A binder at this site on the bacterial enzyme 7-carboxy-7-deazaguanine synthase faces a mixed chemical problem. An exposed strand offers backbone hydrogen bonds, while the helices beside it present aromatic and aliphatic side chains interspersed with charges.

Target sequence: MTEIKFILSSRPDYDWAKDVIEKYGLTGKIEVLMSAAFEALAPRDLAEWILADRLNVRVQLQLHKYIWSPDTRGV

Starting nanobody (VHH): DVQLVESGGGSVQAGGSLRLSCAASGKTFILLAMGWFRQAPGKEREGVAAGYIGGGRTYYADSVKGRFTVSLDNAENTVYLQMNSLKPEDTALYYCAAQSRALFGSLREEFVAYWGQGTQVTVSS

Computed backbone of the complex, before any changes:
Amino acid sequence: MTEIKFILSSRPDYDWAKDVIEKYGLTGKIEVLMSAAFEALAPRDLAEWILADRLNVRVQLQLHKYIWSPDTRGV
Amino acid sequence: DVQLVESGGGSVQAGGSLRLSCAASGKTFILLAMGWFRQAPGKEREGVAAGYIGGGRTYYADSVKGRFTVSLDNAENTVYLQMNSLKPEDTALYYCAAQSRALFGSLREEFVAYWGQGTQVTVSS
Repeated sequence: MTEIKFILSSRPDYDWAKDVIEKYGLTGKIEVLMSAAFEALAPRDLAEWILADRLNVRVQLQLHKYIWSPDTRGV
Repeated sequence: DVQLVESGGGSVQAGGSLRLSCAASGKTFILLAMGWFRQAPGKEREGVAAGYIGGGRTYYADSVKGRFTVSLDNAENTVYLQMNSLKPEDTALYYCAAQSRALFGSLREEFVAYWGQGTQVTVSS
């Protein structure tokens, strides 16, 4: 296991993840990823929160969900 | 690698109780959640319950709410499932699962990084 991932639906989820990362010092131990849960949280909002808090994590986008949407591509 | 060792399965009459445990062992690892799935004969495996690192958050399938209690001991990397008021429909092979991804409100096989071998729970009427 080379990474862990928080999939976040809301600001309270983000705050929980931030507290866990801080409490256990996770960014010093393992690669930490965050992503916004599709249709629950805008990726821009998540990115802005991370920048504002200067949280040392990577933001991961699930582009296939935005590109291959049935409404967009008929899949 | 991480190894999950389950215990506590067995046979019990309806209305009875069982307590499952699962300890994670191995080298350095970090798990965001540990929980339980179950598979009854002829059915797809389903999520039952999970506890999340940091405490205070849990997941339960609707069919077990109020009867099952999950707890996670982060210091020992051990998850427990207290199963009360057991019903024949709870009969299944119960799998311990450890997750490297967390999304509250769901317990999905795609988030599982490590599986236990399964422990049988049989509830007779």

Residues are numbered sequentially along each chain, not by an antibody convention. Every structure and binding outcome here was computed, with no experimental measurement.

In the starting model, the binder's CDR3 loop paired with the target strand at K5 and I7, CDR2 lay against the helix bearing D13, W16 and Y24, and CDR1 covered a patch around I4 and L26. Each round applied replacements to the parent sequence, the best design up to that point.

## Round 1: R57Q, R101N, Y114H

Binder R57 in CDR2 formed a salt bridge with target D13 and rested on W16. In CDR3, R101 lay against the similarly charged target K5, and Y114 touched target M1. Replacing all three reduced predicted binding, and the complex could not be modelled reliably. Losing the salt bridge may have contributed, but no replacement was isolated.

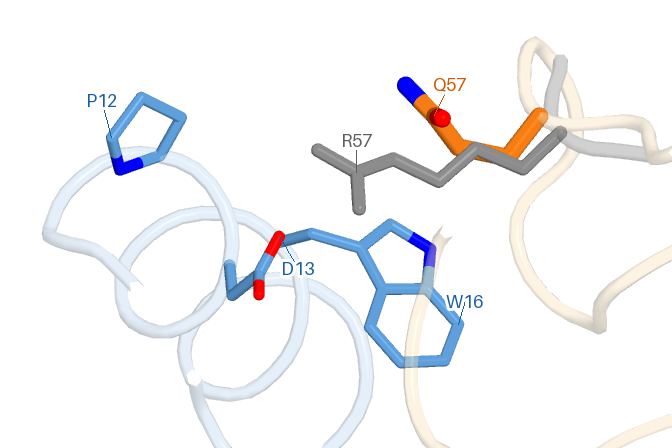
R57Q is shown near target P12, D13 and W16, with the old side chain gray, the new one orange and target residues blue. Dashes in these pictures mark polar contacts in a single prediction; the text follows the consensus of the predictions, so the two can differ.

## Round 2: L103D

Aspartate replaced a CDR3 leucine that lay against target I7. The variant was inferior by the score, with no dependable binding geometry. A carboxylate is costly to strip of water and probably made a poor neighbour for isoleucine.

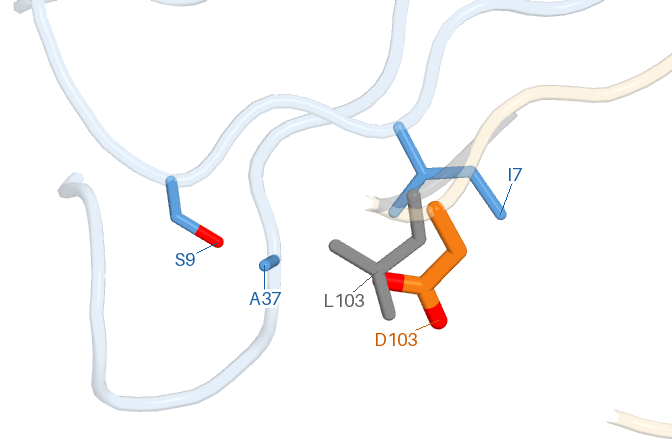
L103D is shown with target I7, S9 and A37.

## Round 3: Y52V, I53L, R101N

In CDR2, Y52 grazed target W16 and I53 contacted target W16 and Y24, while R101 in CDR3 lay against target K5. Predicted binding fell with these replacements, and the binder's placement became uncertain. Reshaping CDR2 may have spoiled its fit on the helix, although R101N, shared with round 1, was also a candidate cause.

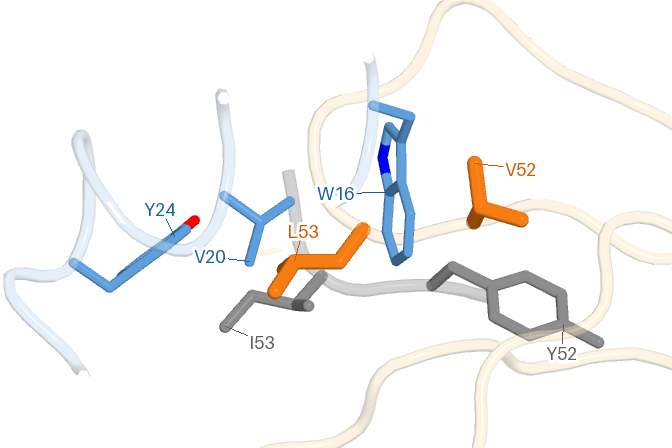
I53L and Y52V appear beside target W16, V20 and Y24.

## Round 4: Y114L

Leucine replaced the CDR3 tyrosine resting on target M1. Predicted binding was essentially unchanged, and the parent sequence was kept. L114 had no steady partner, binder I30 gained contact with target I4, and the charge of binder R101 no longer sat near target K5. The tyrosine's contact appeared dispensable, unless these shifts offset its loss.

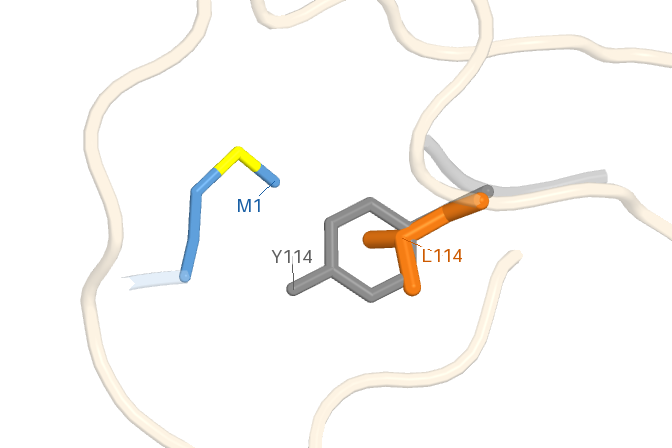
Y114L is drawn with target M1.

## Round 5: F104L

The CDR3 phenylalanine lying against target D13 and W16 became leucine. Predicted binding improved greatly, and this variant became the parent sequence. L104 kept the same partners, while binder I53 shifted from target W16 to V20. A smaller, more flexible hydrophobic side chain may have let the loops settle better along the helix.

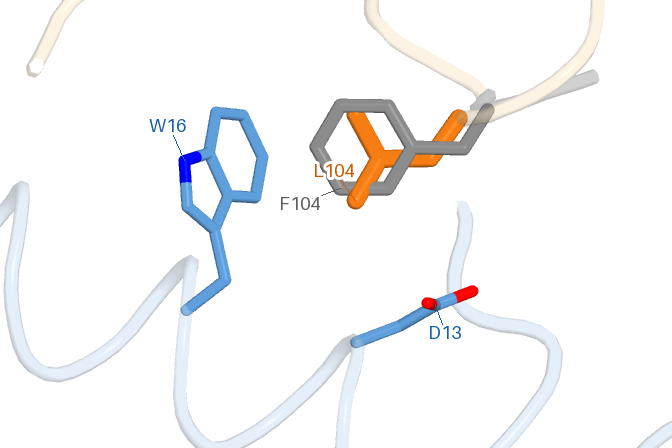
F104L is shown against target D13 and W16.

## Round 6: A102V

Valine replaced the CDR3 alanine whose backbone hydrogen-bonded to that of target K5 and I7. The result was superior by the score and was carried forward. V102 preserved the pairing and reached target W16, and binder Y114 contacted target M1. Valine favours strand geometry, and its extra methyl groups probably filled space beside the indole ring.

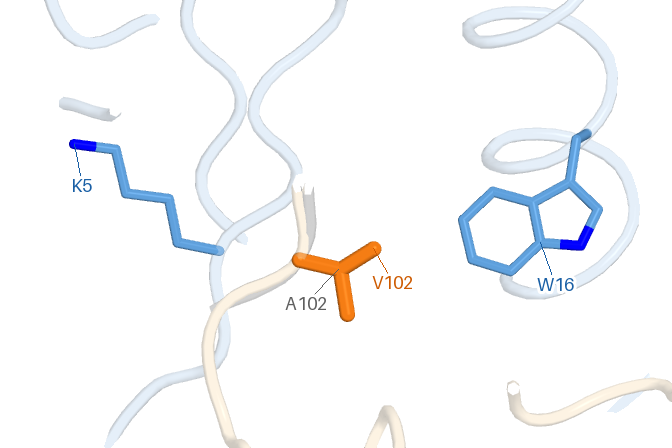
A102V appears with target K5 and W16.

## Round 7: I30L, Y52L, V102P

Binder I30 in CDR1 touched target I4, L26, K29 and I30. Binder Y52 and V102 both met target W16, with V102 also paired to the strand. Together, the replacements sharply reduced predicted binding and left no trustworthy arrangement of the chains. Proline lacks the amide hydrogen used in strand pairing, making it a plausible but unproven cause.

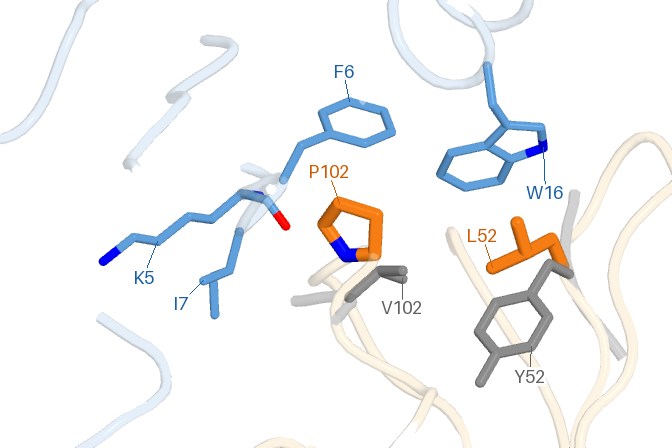
V102P and Y52L are laid onto the earlier design's pose beside target K5, F6, I7 and W16.

## Round 8: L31I

A CDR1 leucine that only brushed target M1 became isoleucine. The score was about level, so the parent sequence stood. I31 made no persistent contact, suggesting that branching mattered little at this peripheral position.

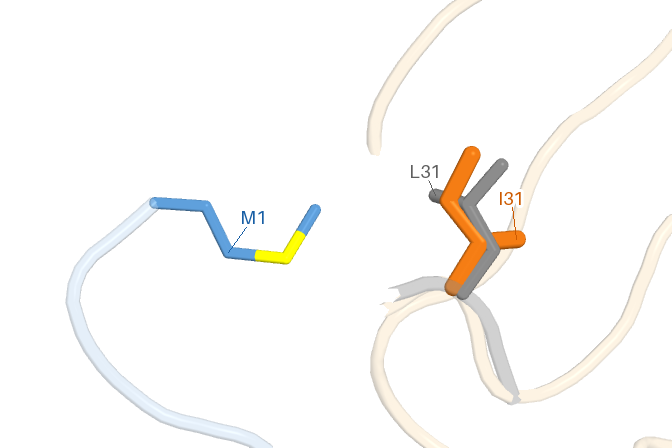
L31I is shown near target M1.

## Round 9: A33G, A113H, Y114K

Neither A33 in CDR1 nor A113 in CDR3 had a steady target contact, whereas Y114 rested on target M1. The combination improved predicted binding, and all three replacements entered the parent sequence.

H113 took over the contact with M1, while G33 and K114 had no stable partners. Binder V102 gained target F6, and the charge of R101 was no longer close to target K5. Binder I30 lost target L26, and framework N74 lost its hydrogen bond to target Y24. Better strand packing and less repulsion may have outweighed those losses, but no single replacement could be credited.

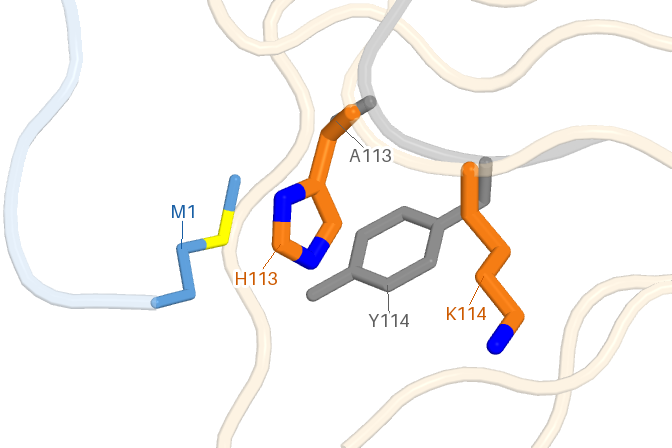
A113H and Y114K are drawn with target M1.

## Round 10: L31I

The same CDR1 replacement recurred in the new parent sequence, where L31 still skimmed target M1. Predicted binding was effectively unchanged, and leucine stayed. I31 again lacked a steady partner. Binder I30 regained target L26 and I53 formed a backbone hydrogen bond to target W16, while binder Y52 and R57 left that tryptophan. These shifts may have cancelled out.

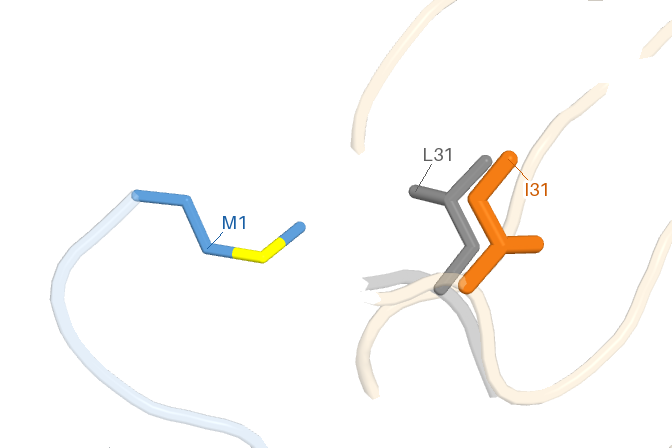
L31I appears alongside target M1.

## Round 11: F29N, I30A, V102Y

In CDR1, F29 lightly touched target M1, and I30 contacted target I4, K29 and I30. Binder V102 paired with the strand and lay against target F6 and W16. The triple variant was far inferior by the score and could not be placed with confidence. Alanine probably gave up hydrophobic contact and tyrosine may have crowded the interface, though their effects were not separated.

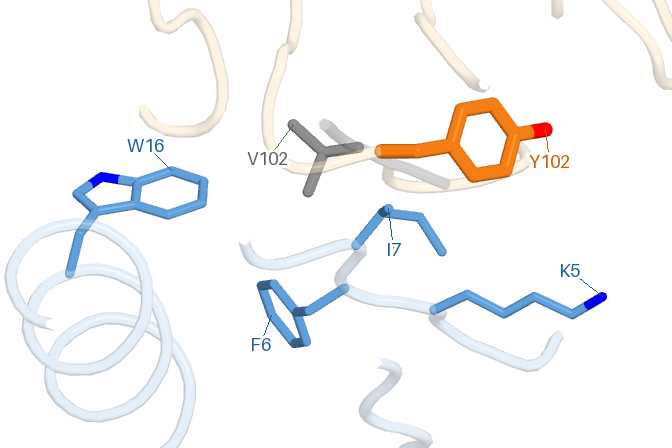
V102Y is shown among target K5, F6, I7 and W16.

## Round 12: V102M

Methionine replaced the CDR3 valine that bonded to the backbone of target K5 and I7 and touched F6 and W16. Predicted binding dropped steeply. M102 kept all those contacts, and only the packing of binder R57 on target W16 disappeared, so the contacts explained little. Since valine also surpassed alanine, a compact, beta-branched shape seemed to suit this position.

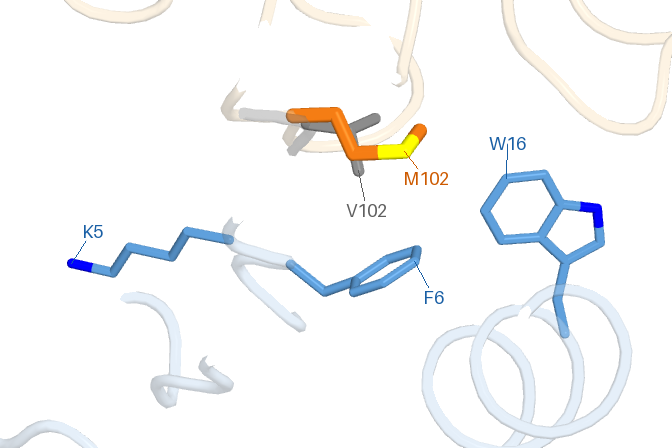
V102M is drawn with target K5, F6 and W16.

## Round 13: F111W

The CDR3 phenylalanine against target I7 was enlarged to tryptophan, and predicted binding was reduced. W111 still met I7. Binder F29 gained target K29 and I30, and binder I53 gained a backbone hydrogen bond to target W16. However, binder I30 lost target K29, and Y52 and R57 lost target W16. The larger ring may have nudged the binder into a poorer overall fit.

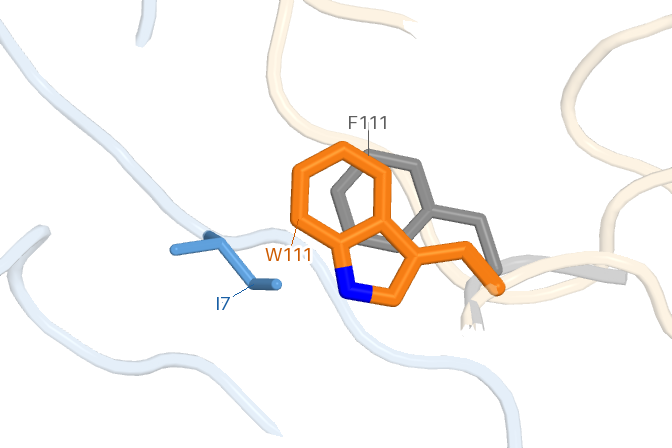
F111W appears beside target I7.

## Round 14: G55L, V102A, K114Y

G55 in CDR2 grazed target W16, V102 held the target strand while touching F6 and W16, and K114 had no steady partner. With leucine introduced and the other two returned to their starting identities, predicted binding was greatly reduced. No reliable complex emerged. Alanine presumably surrendered the packing gained in round 6, and leucine may have strained or crowded a loop suited to glycine.

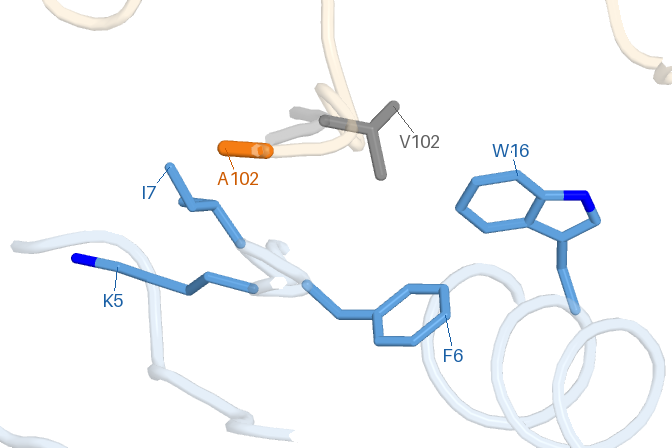
V102A is shown with target K5, F6, I7 and W16.

## Round 15: L32K

Lysine replaced the CDR1 leucine nestled against target I4 and F6. By the score, this variant was far inferior, and its binding geometry was unresolved. The likely cost was burying a positive charge on a hydrophobic patch.

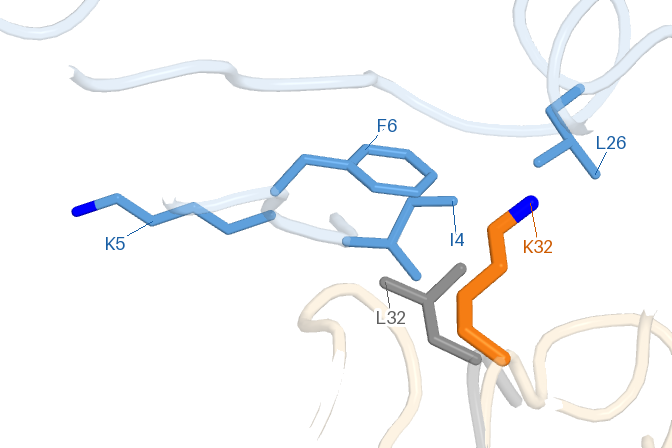
L32K is laid onto the earlier design's pose near target I4, K5, F6 and L26.

## Round 16: L104P

The CDR3 leucine contacting target D13 and W16 became proline. Predicted binding declined. P104 kept those partners, while binder I30 recovered target L26 and N74 recovered its hydrogen bond to target Y24, so the contacts did not account for the decline. Proline may have constrained the loop or filled the space less fully.

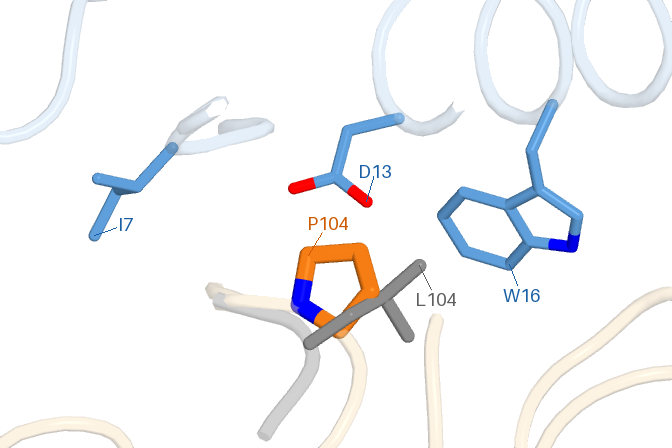
L104P is drawn with target I7, D13 and W16.

## Round 17: S100T

Threonine replaced the CDR3 serine whose backbone bonded to that of target K5. Predicted binding stayed about the same, and serine was retained. T100 kept the bond and added contact with target M1, suggesting that extra packing at the target's terminus was worth little.

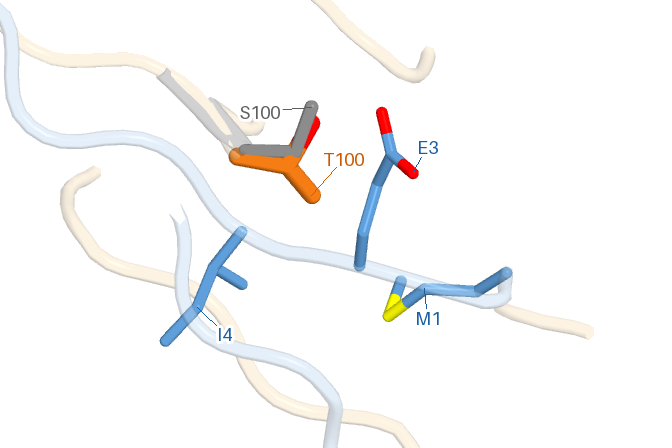
S100T appears with target M1, E3 and I4.

## What the predictions favoured

The best design was the parent sequence from round 9, carrying A33G, A102V, F104L, A113H and Y114K. It was far superior to the start by the score, and its interface was modelled with confidence.

Final sequence: DVQLVESGGGSVQAGGSLRLSCAASGKTFILLGMGWFRQAPGKEREGVAAGYIGGGRTYYADSVKGRFTVSLDNAENTVYLQMNSLKPEDTALYYCAAQSRVLLGSLREEFVHKWGQGTQVTVSS

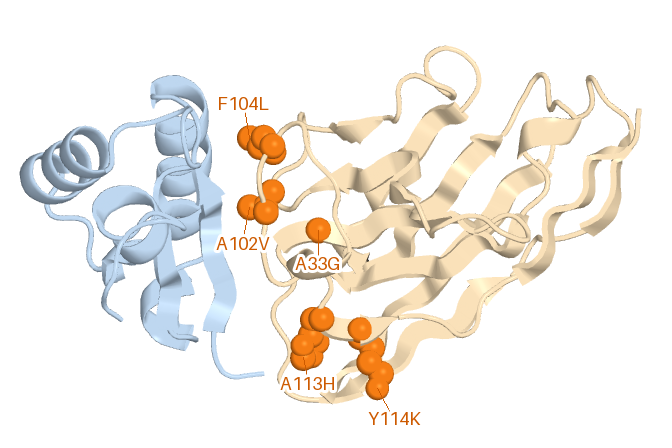
The final complex is shown with the target pale blue, the binder pale orange and the side chains that differ from the start as orange spheres.

The predictions favoured a binder whose backbone at positions 100 and 102 paired with target K5 and I7, surrounded by hydrophobic side chains of closely matched size. Valine was preferred at binder position 102, against target F6 and W16, and leucine at 104, against target D13 and W16. Binder L32 on target I4 and F6, and binder L103 and F111 on target I7, were each superior to the alternative tried.

Binder I30, Y52 and I53 supplied further packing, and R57 bridged to target D13, but these were replaced only in combinations, so their individual importance remained uncertain. Binder positions 31, 100 and 114, near target M1, tolerated the single replacements tried.

The predictions argued against charge at the hydrophobic binder positions 32 and 103, extra bulk at 102, 104 or 111, and proline at 104 and probably 102. At the centre of this interface, side-chain shape appeared to matter even when the contact partners stayed the same.